# Side-chain preferences of a minibinder modelled against a DUF4286 protein

The starting design is a 92-residue minibinder that lays its first helix across the β-strands of a DUF4286 domain-containing protein from a Bacteroidota bacterium. All structures and binding outcomes here are computed, not measured.

Target sequence: MIIYNTTINVNDDIVDDFINWIKQKYIPKIIDTRLFIEVNLFEVLVEEEMGGITFSLQHSIRSIDDYNEFNEKYFQKFDKMFYDKFTNNYVTFSSILQKVEL

Starting design: MSLLFKQLYLAFYNISPELREVMRKIVRAVKGFSDEQIARVAEKILERAERYFDAEEFRERGSISGYTAESIRKLREDLEELLAEVEEEVRQ

In silico complex, binder last:
């Protein structure tokens, strides 16, 4: 089990539009790739000194091979979707996590 | 505020508590700077960070790979030096 996490800081004035767009456009399209088990959006509850609101967009993936396919075939498409919609109103940082069985 | 600055802040905030704390101090030190001045500080931060991670990966994918506890400590020390330079400029 792999988690592809994208942390996203968005400007205050687009937060409602961002949440709605994630729900209605982003998640349906990324699930349609069939590479993801689920995608969940979380608000980070710590006040940002740089401003804006920070979210965690967590993508659950079956294997590293599926993640590599996402990177190769789809990453640029979804990166462009964000850029086209929210140009200059967000920044992101991403990381890849392997589930450790306890 | 500069997009590069925000992106560096978000990245370092998420990598380690040590980098988070120095970045918070830098944010406070640049209060009152113009957007252009903040962008110049961001470029200096990136210049220091390129010693330890691939700037192209960061700019294009928003990710940093291959860092270690030692490289994080060295980057924190470099950023503390930059913070001191920024604080000296404000005093003048």
């Amino acid at each position: 089990m792999i988690i592809y996490n994208t942390t996203i800081n968005v400007n205050d004035d687009i937060v409602d539009d961002f949440i709605n767009w994630i729900k209605q456009k982003y998640i349906p399209k990324i699930i349609d790739t069939r590479l993801f088990i689920e995608v969940n959006l979380f608000e980070v509850l710590v006040e940002e000194e740089m401003g804006g609101i920070t979210f965690s967009l967590q993508h659950s993936i079956r294997s590293i091979d599926d993640y590599n396919e996402f990177n190769e075939k789809y990453f640029q498409k979804f990166d462009k979707m964000f850029y086209d919609k929210f140009t200059n109103n967000y920044v992101t940082f991403s990381s890849i996590l392997q589930k450790v069985e306890l | 505020m500069s997009l590069l600055f925000k992106q560096l802040y978000l990245a370092f905030y998420n990598i380690s508590p040590e980098l988070r704390e120095v970045m918070r101090k830098i944010v406070r030190a640049v209060k009152g700077f113009s957007d252009e001045q903040i962008a110049r500080v961001a470029e200096k931060i990136l210049e220091r960070a390129e010693r330890y991670f691939d700037a192209e990966e960061f700019r294009e994918r928003g990710s940093i790979s291959g860092y270690t506890a030692e490289s994080i400590r060295k980057l924190r020390e470099d950023l503390e030096e930059l913070l001191a330079e920024v604080e000296e400029e404000v005093r003048q």

From that helix, L10, A11, N14 and I15 gather around target F93, while K6 and Q7 meet target V91. The binder's second helix faces target E49, and G62, in a binder loop, forms a backbone hydrogen bond with target S94. Each mutant is built from and compared with the template, the best design so far.

## 1. Q7I

Q7I greatly reduces predicted binding. The glutamine rests against target V91, whereas the mutant cannot be placed reliably. A β-branched side chain with no polar tip may fit poorly against this strand.

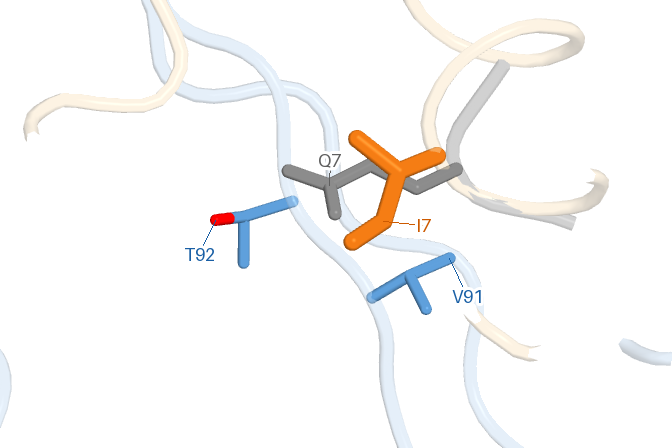
Q7I beside target V91 and T92, with the old side chain gray, the new one orange and target residues blue. The close-ups each come from a single predicted structure, whose polar contacts are dashed; a bond that most other predictions lack is treated as absent in the text.

## 2. N14V/S63E

N14V/S63E outperforms the starting design in silico and becomes the template. V14 keeps the contact with target F93 and adds target T7, plausibly extending the helix's nonpolar face. Where S63 only grazed the surface, E63 lies against target S94 and hydrogen-bonds to target Y67. Binder L10 also gains target I8. Either substitution could be responsible.

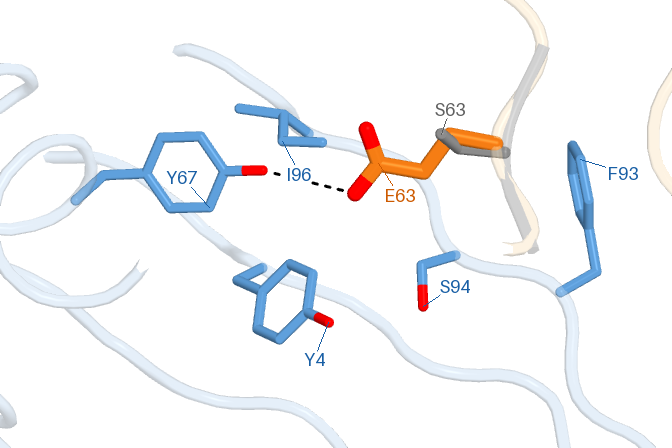
S63E near target Y67, F93 and S94.

## 3. L3G/R24H/G62K

L3G/R24H/G62K is a far poorer predicted binder, with no dependable placement. In the template, L3 meets target N88 and V91, R24 meets target E49, and G62 bonds to the target S94 backbone. Lysine might crowd that close approach, or glycine loosen the first helix.

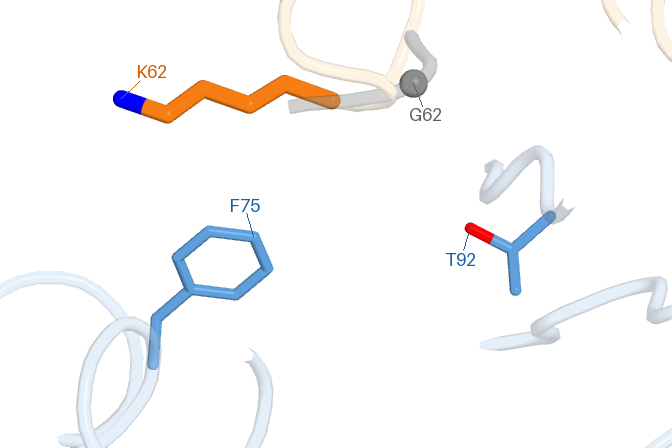
G62K near target F75 and T92.

## 4. R28V

R28V leaves predicted binding essentially unchanged and is not kept. A salt bridge with target E49 gives way to a marginal contact. The ion pair apparently contributes little, perhaps because water competes for both charges.

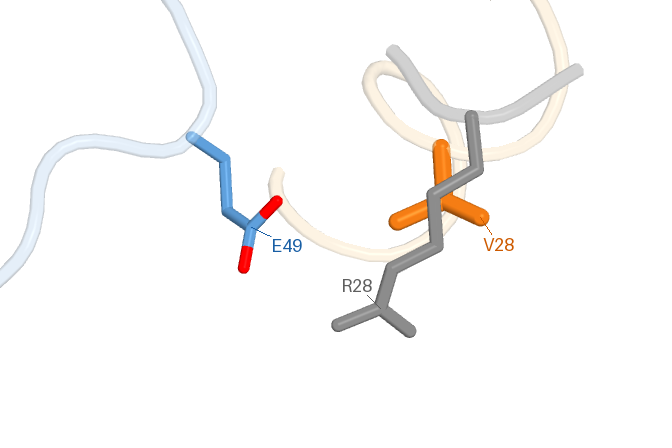
R28V opposite target E49.

## 5. Q7I

Q7I, now on the N14V/S63E template, again underperforms badly in silico. Here Q7 both touches target V91 and hydrogen-bonds to the backbone of target T92. Isoleucine's side chain cannot supply that bond, which may explain why no convincing complex emerges.

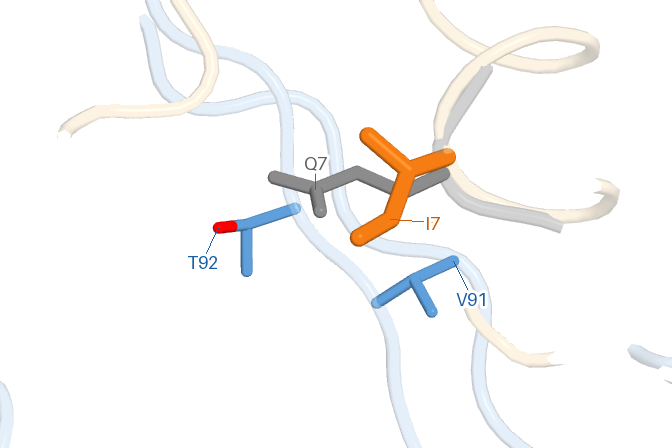
Q7I beside target V91 and T92.

## 6. A11L

With A11L, predicted binding falls sharply. Alanine sits directly against target F93, and the mutant has no well-defined binding mode. Since both side chains are nonpolar, the likely problem is lack of room beside the ring.

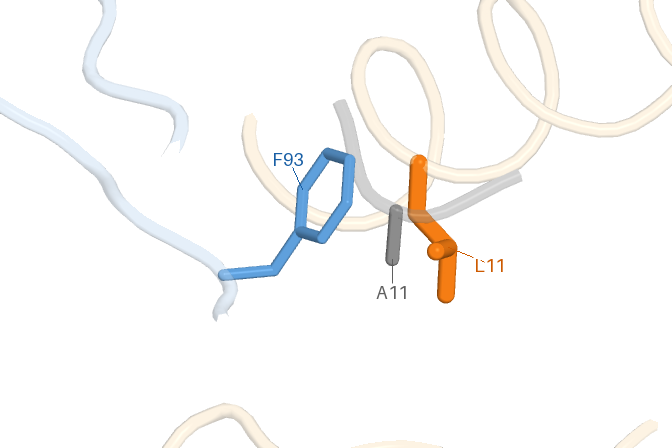
A11L against target F93.

## 7. V27K

V27K makes a poorer predicted binder. Valine's packing against target E49 is exchanged for a hydrogen bond to that residue's backbone. Binder Y9 and Y13 pick up target E48, but binder L10 loses target I8. The new loop contacts seem not to repay the lost packing.

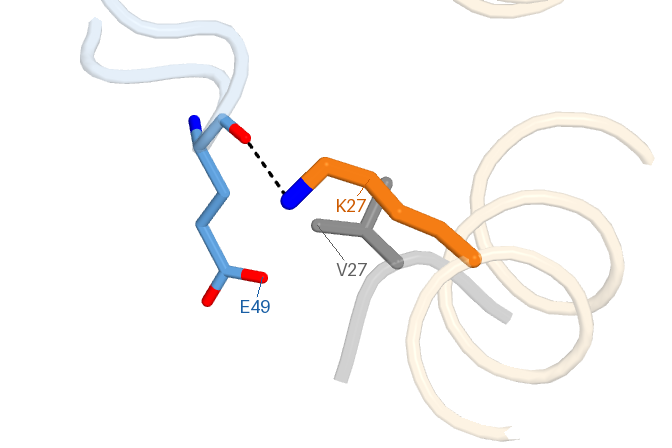
V27K beside target E49.

## 8. K6V/Y13F/V27N

K6V/Y13F/V27N strongly reduces predicted binding, leaving the binder's position uncertain. Valine cannot reproduce the hydrogen bond from K6 to target N11, F13 lacks the hydroxyl of the tyrosine beside target V46, and N27 puts a polar group where valine met target E49. Their separate costs are unresolved.

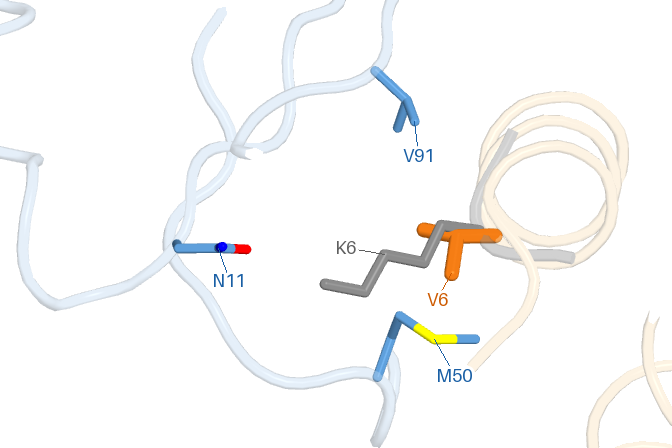
K6V near target N11, M50 and V91.

## 9. Q7Y/A11L/R28K

Q7Y/A11L/R28K falls far below the template in silico and yields no reliable complex. The original residues engage target V91 and T92, F93, and E49, respectively. A11L was damaging alone and could suffice, although losing the Q7 hydrogen bond may add to the harm.

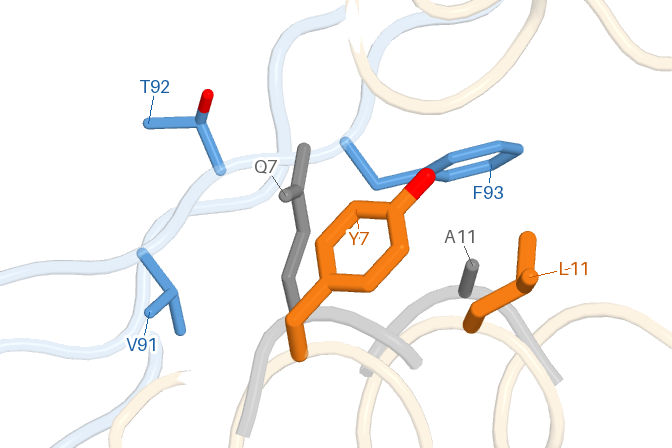
Q7Y and A11L over target V91, T92 and F93.

## 10. R24K/R59G/E63D

Predicted binding is reduced for R24K/R59G/E63D. K24 still meets target E49, and position 59 has no lasting contact either way. The shorter D63 loses target Y67 and S94, binder R61 loses target N71 and F75, and binder L10 loses target I8. The binder loop appears to disengage, possibly helped by glycine's flexibility.

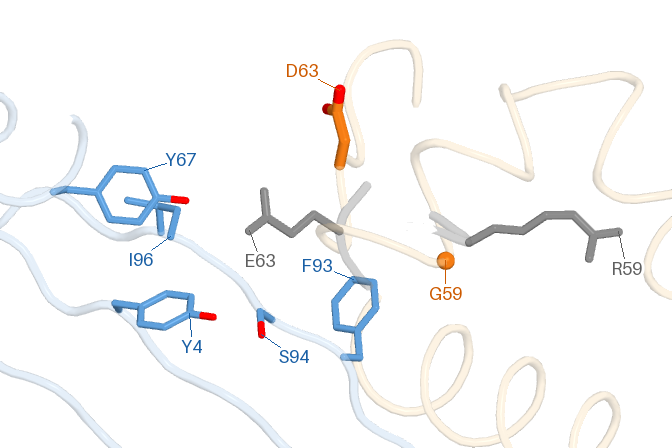
E63D and R59G with target Y67, F93 and S94.

## 11. V27L

V27L improves predicted binding and is carried forward. Leucine retains the contact with target E49 and also reaches target M50. Given the lysine result, length alone seems insufficient: a nonpolar end probably suits the methionine.

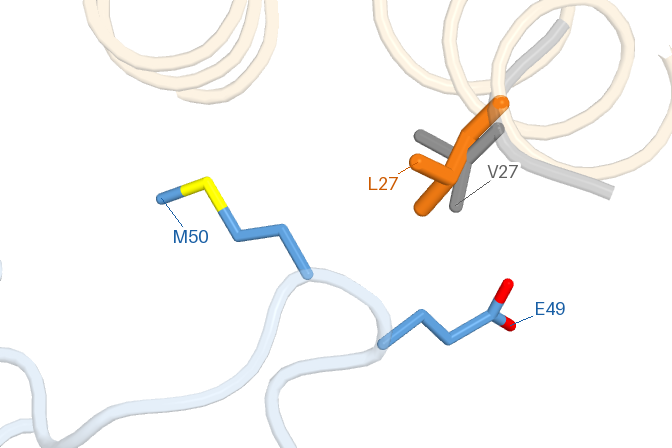
V27L beside target E49 and M50.

## 12. Y13F/I15Y/I64A

Y13F/I15Y/I64A is a much poorer predicted binder. F13 trades a faint contact with target V46 for target E47 and E48, and Y15 adds hydrogen bonds to target N5 and T7. Positions 15 and 64 still touch target F93, joined by binder F58, but binder L10 and V14 lose that ring, and L10 also loses target M50. The added contacts apparently cannot replace this central packing.

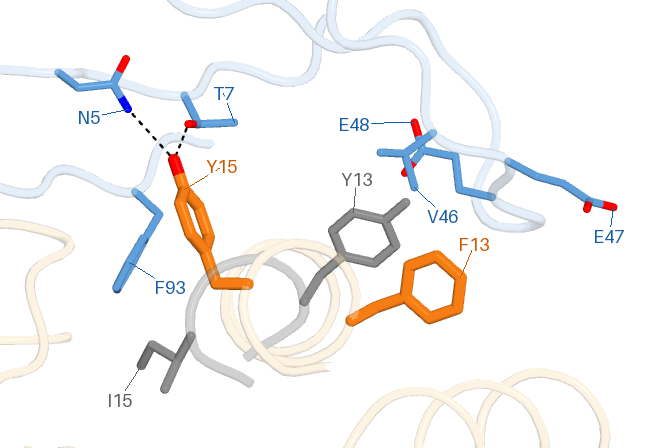
I15Y and Y13F with target N5, T7, E47, E48 and F93.

## 13. L10F/A11L/I15K

L10F/A11L/I15K underperforms heavily in silico, with no trustworthy placement. All three original residues touch target F93, and L10 also spans target T7 to N9, M50, V91 and T92. Added bulk and charge may disrupt this patch, but A11L alone could explain the result.

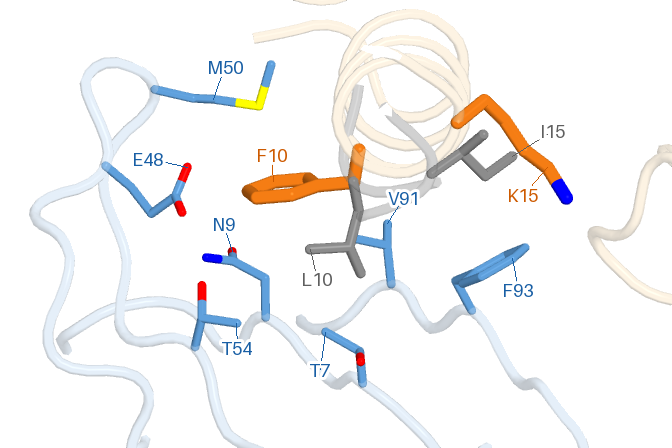
L10F and I15K with target T7, M50, V91 and F93.

## 14. K6Y/Y13I

K6Y/Y13I causes a large drop in predicted binding. Y6 preserves contact with target M50 and V91 but lacks the hydrogen bond to target N11, while I13 meets target E48 instead of skimming V46. Binder E63 gains target I96, yet binder L27 and R61 lose target M50 and N71, respectively, suggesting a wider shift.

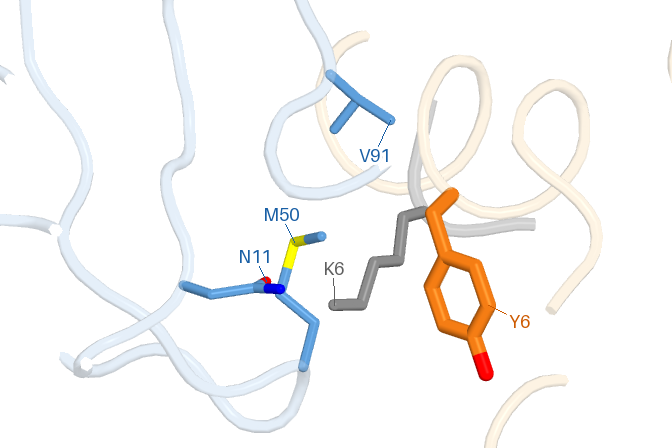
K6Y near target N11, M50 and V91.

## 15. E63S

E63S performs about as well as the template in silico, and E63 stays. Serine gives up the hydrogen bond to target Y67 and only brushes target F93 and S94. This reversion suggests that N14V supplied most of the gain in mutant 2, although the background now differs.

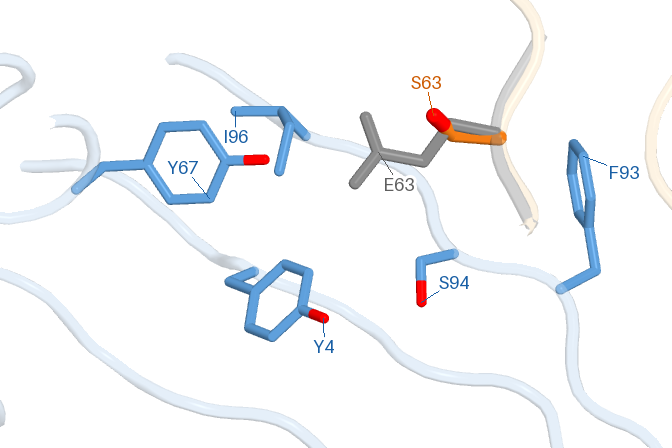
E63S near target Y67, F93 and S94.

## 16. R24K/A55V/E56S

R24K/A55V/E56S is a better predicted binder and becomes the template. K24 rests against target E49 as arginine did, and loop positions 55 and 56 make no persistent target contact before or after. The contacts do not explain the gain, and no single substitution can be credited.

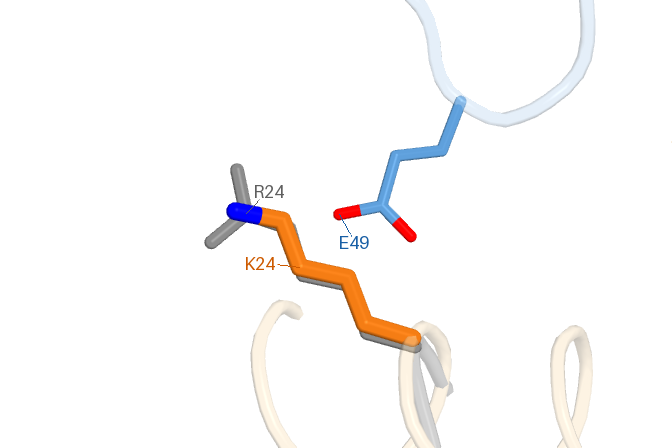
R24K beside target E49.

## 17. Q7Y/R61F/G62L

Q7Y/R61F/G62L reduces predicted binding severely. Position 7 moves from target V91 and T92 to F93, and position 61 from target N71 and F75 to D79 and Y90. The backbone bond from position 62 to target S94 disappears, along with packing by binder E63 and I64. Binder F58 and E60 find new partners, suggesting that the loop settles into a less favorable site.

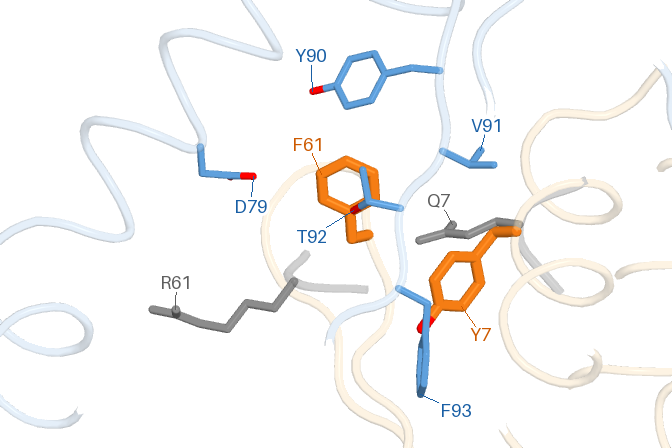
R61F and Q7Y near target D79, Y90, V91 and F93, with the old binder laid onto the new pose.

## 18. L3M/L10K/F58Y

L3M/L10K/F58Y trails the template by a wide margin in silico and has no settled position. L3 formerly met target N88, and F58 only grazed target F93. Burying a charge in place of the extensively packed L10 is the likeliest cause, though it is not isolated.

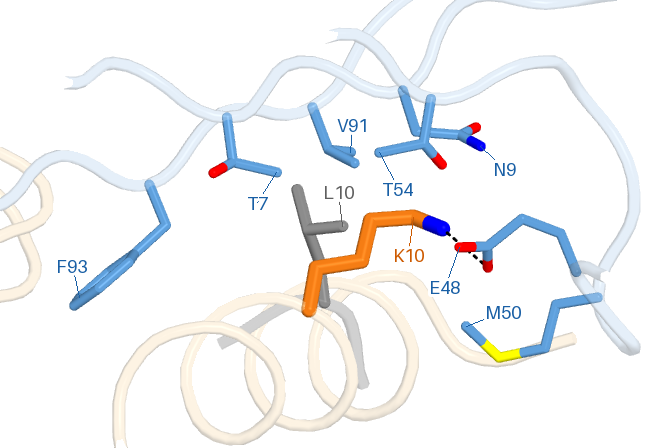
L10K among target T7, N9, M50, V91 and F93.

## 19. K6R/E18Q

K6R/E18Q makes no appreciable difference to predicted binding and is not adopted. R6 keeps lysine's contacts with target N11, M50 and V91 and adds hydrogen bonds to target N9. Binder R61 gains one to target Y67, while position 18 remains unengaged. The extra bonds may only offset the cost of shedding water.

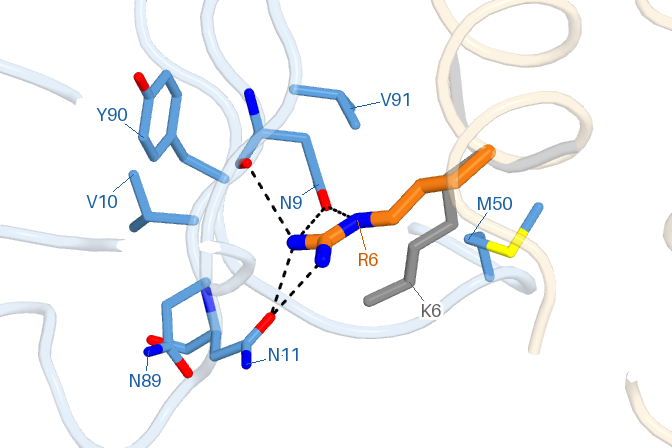
K6R near target N9, N11, M50 and V91.

## The resulting design and the target's preferences

The best design is mutant 16, which carries N14V/R24K/V27L/A55V/E56S/S63E relative to the start. It is a far better predicted binder than the starting design, with a confidently modelled interface.

Final design: MSLLFKQLYLAFYVISPELREVMKKILRAVKGFSDEQIARVAEKILERAERYFDVSEFRERGEISGYTAESIRKLREDLEELLAEVEEEVRQ

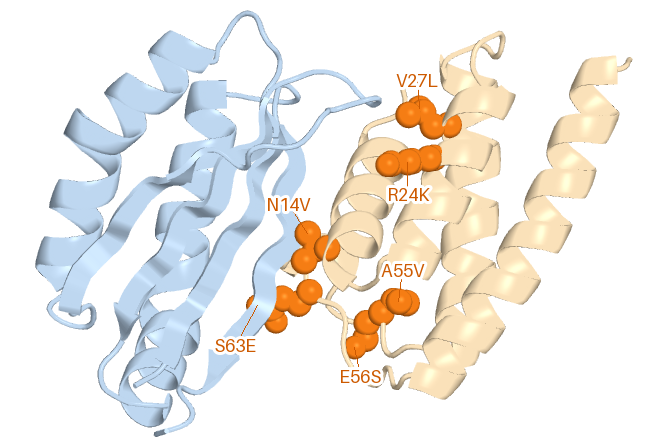
The final complex, with the target pale blue, the binder pale orange and side chains that differ from the start as orange spheres.

The predictions favor a closely fitted nonpolar helix face over target T7, V91 and F93, built from binder L10, a small A11, V14 and I15. Beside it they favor polar side chains with reach: Q7 for the target T92 backbone, and lysine or arginine at position 6 for target N11. On the second helix, leucine at 27 suits target E49 and M50. The binder loop appears best left with R61 against target N71 and F75, G62 paired with target S94, and I64 on target F93. The salt bridge from R28 and the hydrogen bond from E63 each seem dispensable.

Single substitutions argue against isoleucine at 7, leucine at 11 and lysine at 27. Combined ones suggest, less firmly, avoiding charge or aromatic bulk at 10 and 15 and large side chains at 62. Overall, the predictions favor preserving the fit around target F93 over adding hydrogen bonds at its margins.